Client: The target is the ATP-binding protein of a bacterial iron(III) ABC transporter: MLEGATLGFGTGEIVALLGANGAGKSTLFRLLLGFLTASSGEVRLDGAPLASLSRREIARRVAYVPQGHVTPFPYTVREVVTLGRLPETGLLRAPRAEDREIVESVIARLGMERLIDRPYTEISGGERQLTLIARALAQGARLLVMDEPATGLDYGYQLRLMRHLSALSADGHGVLVSTHHPEHAMQLATRIAILNEGRIEADGAPQAVVTAERISRLYGVEVAVFDDPFGARRLAPVAGRNGRAER

My starting design is a 94-residue minibinder: DDGDDDDDGDIVVDVDGDDDDDDEQMFRLLKKFIKKLEDMLDNPDQFDDDDDYDIFQDIIIVYYLVKNDDGGDDDVDELLEEMEELLEEFFRRR

The two are predicted to dock like this:
Amino acid sequence: MLEGATLGFGTGEIVALLGANGAGKSTLFRLLLGFLTASSGEVRLDGAPLASLSRREIARRVAYVPQGHVTPFPYTVREVVTLGRLPETGLLRAPRAEDREIVESVIARLGMERLIDRPYTEISGGERQLTLIARALAQGARLLVMDEPATGLDYGYQLRLMRHLSALSADGHGVLVSTHHPEHAMQLATRIAILNEGRIEADGAPQAVVTAERISRLYGVEVAVFDDPFGARRLAPVAGRNGRAER
Amino acid sequence: DDGDDDDDGDIVVDVDGDDDDDDEQMFRLLKKFIKKLEDMLDNPDQFDDDDDYDIFQDIIIVYYLVKNDDGGDDDVDELLEEMEELLEEFFRRR
């Protein structure tokens, strides 16, 4: 539930959304995707009120990437990615040659050619997450709303995922990515937004948004925030209950 | 002529925060989608236009949005289970 929020993102941006469970993320995503109508205020897509757009018009511009799930069916990676072409193909029809070409192009762009005929259930969690990103790209949308895409992935795959997201932004996509991990947000995003108790408490460059006070309050534990010698913002736990967050 | 560049490929939420009916809207949407899935399973040759495909994509998205939310409403959870069974049946027949 939202108590009052203004948030936007566009092409060329990666906006990380930090927030605790129950802070209002689900409501925000449902509004952004057009599945909820706000009783006051509005959502605008490319300057047009979302309520004035058809579902197809929204789907061609905004795609949702869920947190990866194991399905009960042995779909191949190709078949999962092909689901992104549903607005362009029939539910009961084979994909057209054009749709196959789009799917193969997206798979190649993400470096997943060796996986394309593998069952989705037999690949790693990181490979599953890339498959869901590929499905969203096959949809043709330039704006991507991603729900905790790095959660549960090993460190190496988290880094590879972030590199792919950066490349998408550089190619003109806009990405809104939720995460519970402030280091992922700082590493990936051009902007960080803090969602707390239904409100956007802060929205700006990582160095302006990530402060020891704010992060400690958000997670209910004391952390220190500092810049390393390479200028990267870092977090470290503070020993004891009366830790100091200088700097 | 608006300098806001309304065609720059962005999306903006600007809401005043009074949506206590979110669960009710989602409940009604889930019921609508369940009915649509049942109709598709019962009469598959009647659903082949662009609007049916758009609705099916929406069904998949809403399923995951609700599944990832721990709202705790038993009525919503029952609808989610029913939707999941219908989706499994739909993909089994594919």

Where does it sit?

Consultant: Its strand pairs with target strands on both sides, while its helices cover a neighboring surface of hydrophobic patches and arginines. All structures and binding effects here are computed estimates, untested by experiment.

Client: Binder Tyr64 rests against target Pro66 and His69. How would changing tyrosine 64 to glutamate affect the interaction?

Consultant: It is predicted to strengthen it, making this mutant the current lead. Glu64 touches the target's Pro66 and Tyr64 and forms a salt bridge with its Arg135. That charge pairing, unavailable to tyrosine, probably explains the gain.

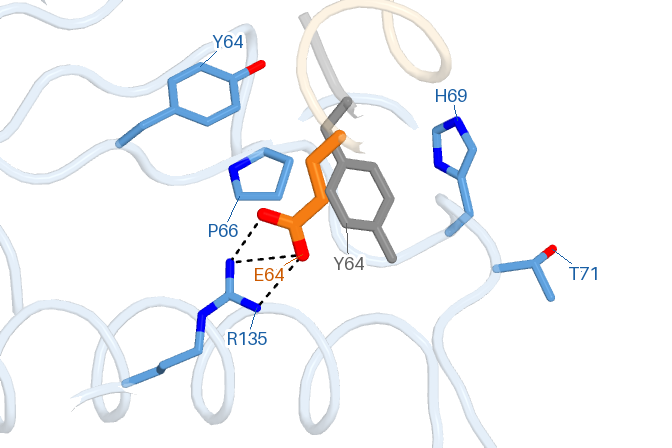
Tyrosine 64 to glutamate, with the old side chain gray, the new one orange, and target residues including Pro66, His69 and Arg135 blue. Throughout, dashed lines are the polar contacts of just the one model drawn; the text follows the consensus of the predictions, so the two can differ.

Client: Binder Val13 contacts target Leu28, Leu32 and Val43; Asp50 pairs with target Arg56; Asn68 hydrogen-bonds to target Gln67 and Asp147; and Phe91 meets target Phe73, Tyr75 and Leu83. Do valine 13 to alanine, aspartate 50 to arginine, asparagine 68 to glutamine and phenylalanine 91 to tyrosine make a better or worse binder?

Consultant: A better one, by prediction, so all four carry forward. Ala13 keeps only its backbone bond, and Arg50 faces a like charge. However, Gln68 engages target Gln67 and Asp147 more extensively, and Tyr91 trades target Leu83 for Pro74. New strand bonds to target Gly4 may help offset the losses, but no single edit can be credited.

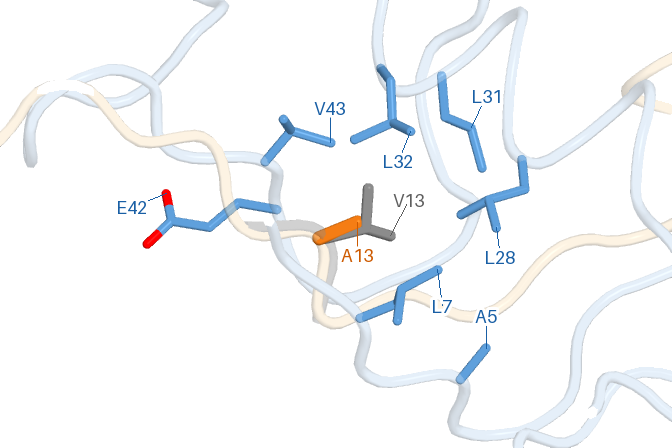
Valine 13 to alanine, near target Leu7, Leu28, Leu32 and Val43.

Client: Binder Val62 touches target Phe35, and Gln68 bonds to target Gln67 and Asp147. Is binding gained or reduced with valine 62 to tryptophan and glutamine 68 to histidine?

Consultant: Greatly reduced in the predictions, so the current lead stays. Trp62 still meets target Phe35, while His68 touches target Gln67 and Val70 without hydrogen bonding. The lost bonds or tryptophan's bulk could be responsible.

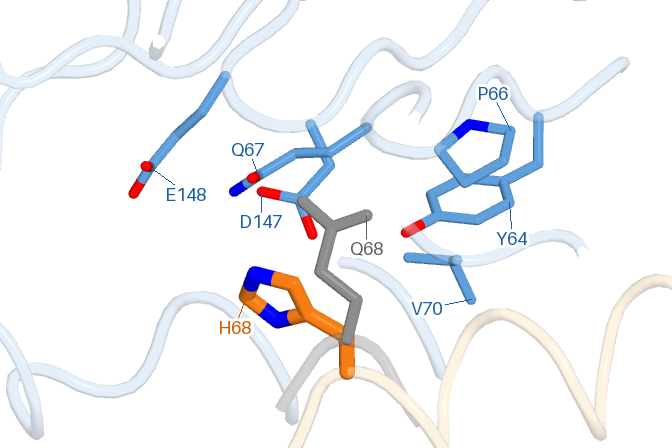
Glutamine 68 to histidine, near target Gln67, Val70 and Asp147.

Client: Binder Val12 lies against target Gly8 and shares a backbone bond with target Arg44. How would valine 12 to tyrosine change the interaction?

Consultant: It is expected to weaken it, and is dropped. Tyr12 keeps the backbone bond but leans on target Thr6 and Arg44. Elsewhere, binder Gln57 loses its bond to target Gln139, perhaps reflecting a shifted fit.

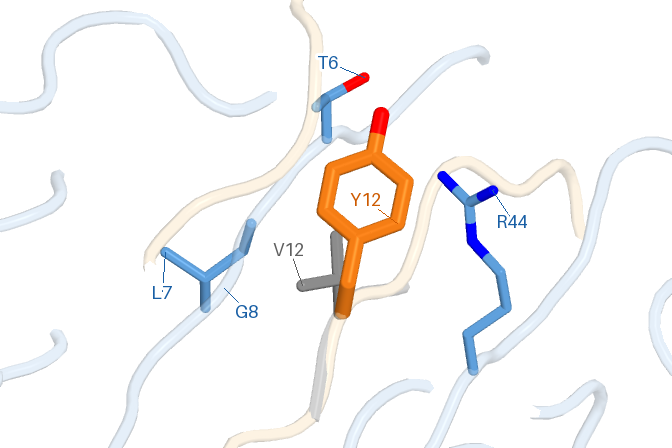
Valine 12 to tyrosine, beside target Thr6, Gly8 and Arg44.

Client: Binder Tyr53 covers target Leu86, Pro87, Gly90 and Leu91, and binder Phe56 shares both leucines. Is the binder better or worse with tyrosine 53 to leucine and phenylalanine 56 to valine?

Consultant: Neither; predicted binding stays comparable, and the current lead stands. Leu53 retains target Gly90 and Leu91, and Val56 retains target Leu86. Together, the smaller side chains apparently cover enough of this hydrophobic patch.

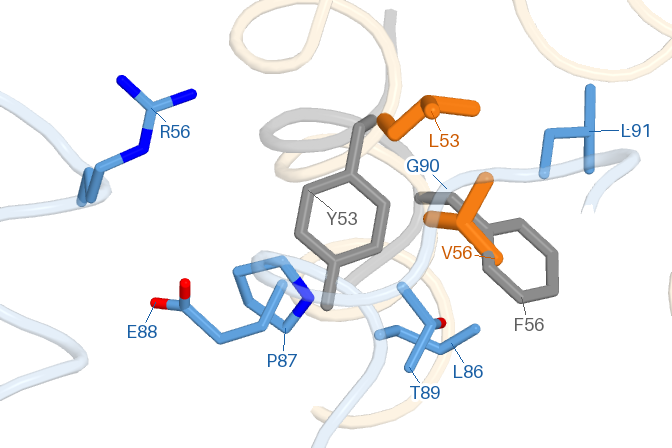
Tyrosine 53 to leucine and phenylalanine 56 to valine, near target Leu86, Pro87, Gly90 and Leu91.

Client: Binder Gly3 has no lasting target contact, and Asp22 touches target Leu36. Do glycine 3 to methionine and aspartate 22 to methionine raise or reduce binding?

Consultant: They raise predicted binding, and this mutant becomes the current lead. Met3 finds no stable partner, while Met22 lies across target Thr27, Leu36 and Ala38. A flexible hydrophobic chain plausibly suits that patch better than a charge, though the edits are not separated.

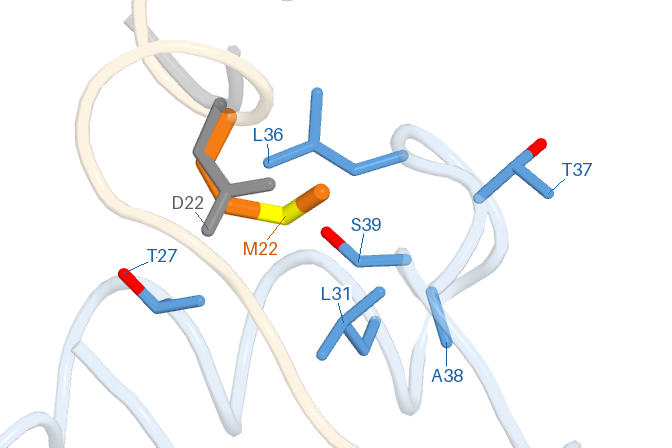
Aspartate 22 to methionine, near target Thr27, Leu36 and Ala38.

Client: Binder Gly17 makes a backbone bond with target Leu2. What would glycine 17 to tryptophan do to the interaction?

Consultant: Likely nothing, as modeled, so it is not kept. Trp17 reaches target residues including Thr27, Leu28 and Leu31, but strand bonds to target Leu2 and Gly4 disappear. The new packing may merely offset the lost pairing.

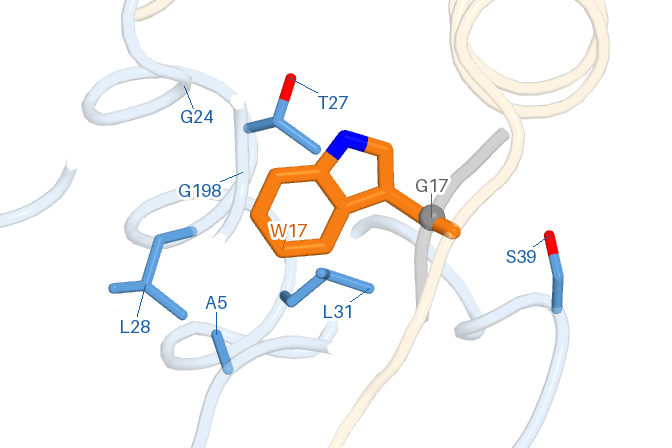
Glycine 17 to tryptophan, among target Ala5, Thr27, Leu28 and Leu31.

Client: Binder Asp6 sits in a loop without persistent target contact. Does aspartate 6 to asparagine make a better or worse binder?

Consultant: Neither; computed binding is similar, and the current lead remains. Asn6 is equally unengaged, so this charge probably matters little.

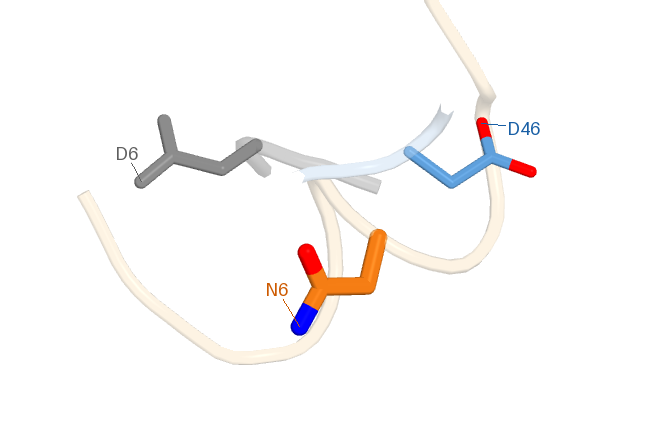
Aspartate 6 to asparagine, with target Asp46 and the old binder overlaid on the new pose.

Client: Binder Asp8 bonds through its backbone to target Thr11, and Gln25 bonds to target Thr37. Phe56 touches target Leu86 and Leu91, and Ile61 touches target Phe35 and Tyr64. Is binding gained or reduced with aspartate 8 to glutamate, glutamine 25 to arginine, phenylalanine 56 to isoleucine and isoleucine 61 to phenylalanine?

Consultant: Sharply reduced, by prediction, so none is kept. Glu8 loses the backbone bond and only grazes target Asp46 and Arg142, while the other three keep their partners. Binder Asp18 and Asp21 also lose bonds to target Ser39. Phe61 might crowd its aromatic neighbors, but the contacts do not single out a cause.

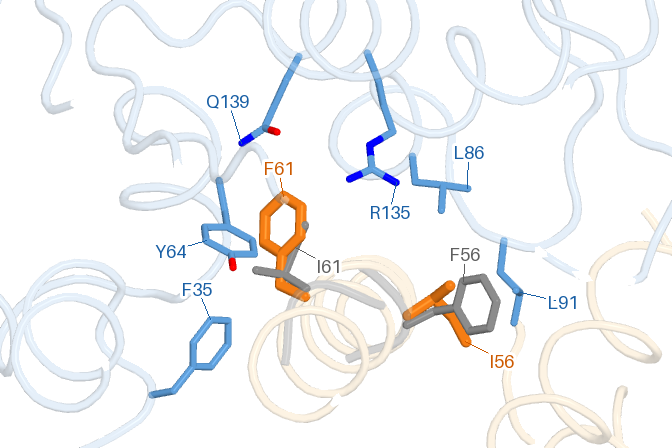
Isoleucine 61 to phenylalanine and phenylalanine 56 to isoleucine, near target Phe35, Tyr64, Leu86 and Leu91.

Client: Binder Asp10 bonds through its backbone to target Asp46, bringing like charges close. How would aspartate 10 to alanine alter the interaction?

Consultant: No real change is predicted, so the current lead holds. Ala10 preserves the backbone bonds and removes the repulsion, which apparently costs little.

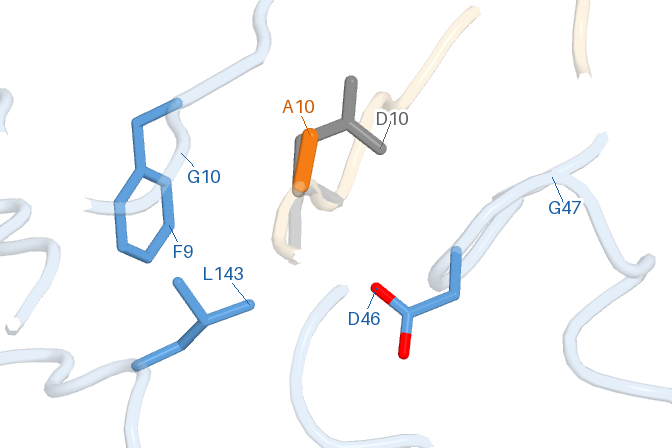
Aspartate 10 to alanine, near target Phe9 and Asp46.

Client: Binder Asp14 hydrogen-bonds to target Thr6; Met22 touches target Thr27, Leu36 and Ala38; Lys67 meets target Val70; and Asp69 engages target Ser26 and Arg30. Is the binder better or worse with aspartate 14 to leucine, methionine 22 to phenylalanine, lysine 67 to aspartate and aspartate 69 to glutamate?

Consultant: Worse in the predictions, so this mutant is set aside. Glu69 keeps its partners, and Phe22 trades target Ala38 for Leu2 and Leu31. Leu14 loses the side-chain hydrogen bond, and Asp67 loses regular contact. Those losses may contribute, though the effects cannot be separated.

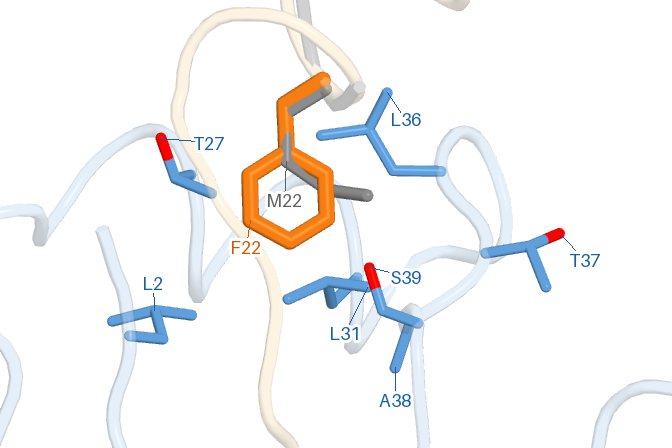
Methionine 22 to phenylalanine, near target Leu2, Thr27, Leu31 and Leu36.

Client: Binder Val12 still touches target Gly8, while binder Asp49 has no consistent partner. Is binding gained or reduced with valine 12 to tyrosine plus aspartate 49 to lysine?

Consultant: Neither; modeled binding is about unchanged, and both are left out. Tyr12 lies against target Leu7 and Gly8, and Lys49 only brushes target Glu88, probably too lightly to help.

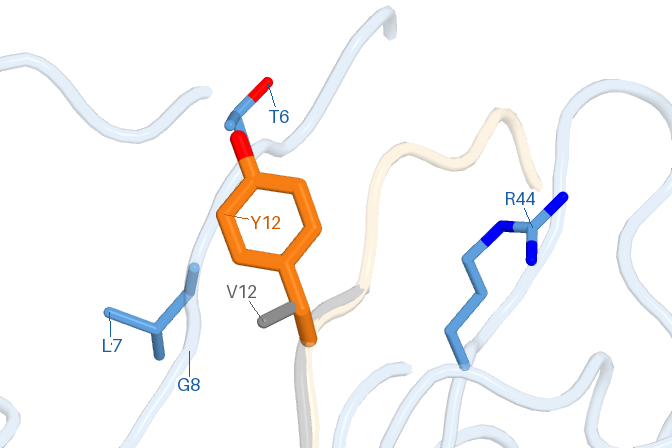
Valine 12 to tyrosine, near target Leu7, Gly8 and Arg44.

Client: How would valine 12 to tyrosine alone, at that contact with target Gly8, change the current lead's interaction?

Consultant: It is expected to leave it much the same, so valine stays. Tyr12 again touches target Leu7 and Gly8, keeping its backbone bond. The ring sits differently in the earlier lead, where it hurts, so its effect seems to depend on context.

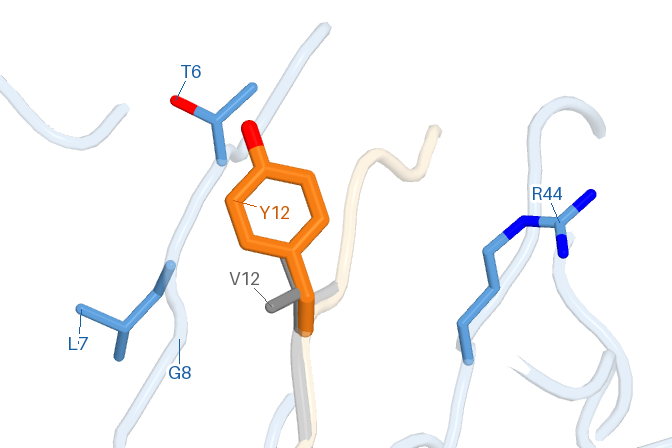
Valine 12 to tyrosine, with target Thr6, Leu7, Gly8 and Arg44.

Client: Binder Gly9 shares a backbone bond with target Thr11. Does glycine 9 to asparagine give a better or worse binder?

Consultant: Neither; it is predicted to be comparable and is not adopted. Asn9 keeps that bond and adds one to target Asp46, which may only replace a bond to water.

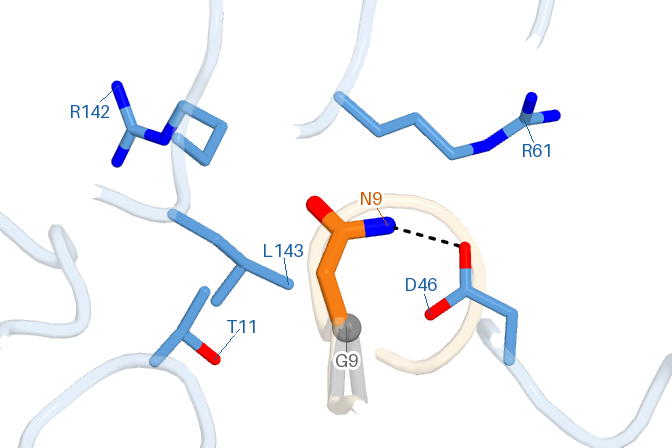
Glycine 9 to asparagine, near target Thr11 and Asp46.

Client: Which design is best overall?

Consultant: The current lead, predicted to bind far better than the start. It carries glycine 3 to methionine, valine 13 to alanine, aspartate 22 to methionine, aspartate 50 to arginine, tyrosine 64 to glutamate, asparagine 68 to glutamine and phenylalanine 91 to tyrosine.

Its sequence is: DDMDDDDDGDIVADVDGDDDDMDEQMFRLLKKFIKKLEDMLDNPDQFDDRDDYDIFQDIIIVYELVKQDDGGDDDVDELLEEMEELLEEFYRRR

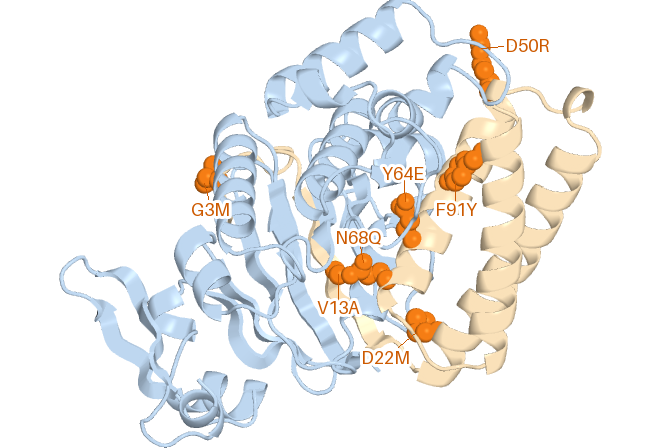
The final complex, with the target pale blue, the binder pale orange, and side chains that differ from the start as orange spheres.

Client: What does this target want from a binder?

Consultant: The predictions favor continuous backbone pairing along binder positions 9 to 17, with hydrophobic Ile11 against target Phe9, Leu32 and Val43. On the helices, they favor acids facing the target's arginines: Glu64 with Arg135, the one gain traced to a single edit, alongside Asp54 with Arg56, Asp58 with Arg55 and Asp69 with Arg30.

Less certainly, they favor methionine at binder position 22, hydrogen-bonding glutamine at 68, aliphatic side chains at 61, 62 and 65 around target Phe35, and an aromatic ring at 91. Positions 53 and 56 tolerate smaller hydrophobic residues.

They argue against giving up hydrogen bonds, and against aromatic rings at 61 or 62, although each ring appears only alongside other edits. Extra bulk at 12 or 17 brings no predicted benefit.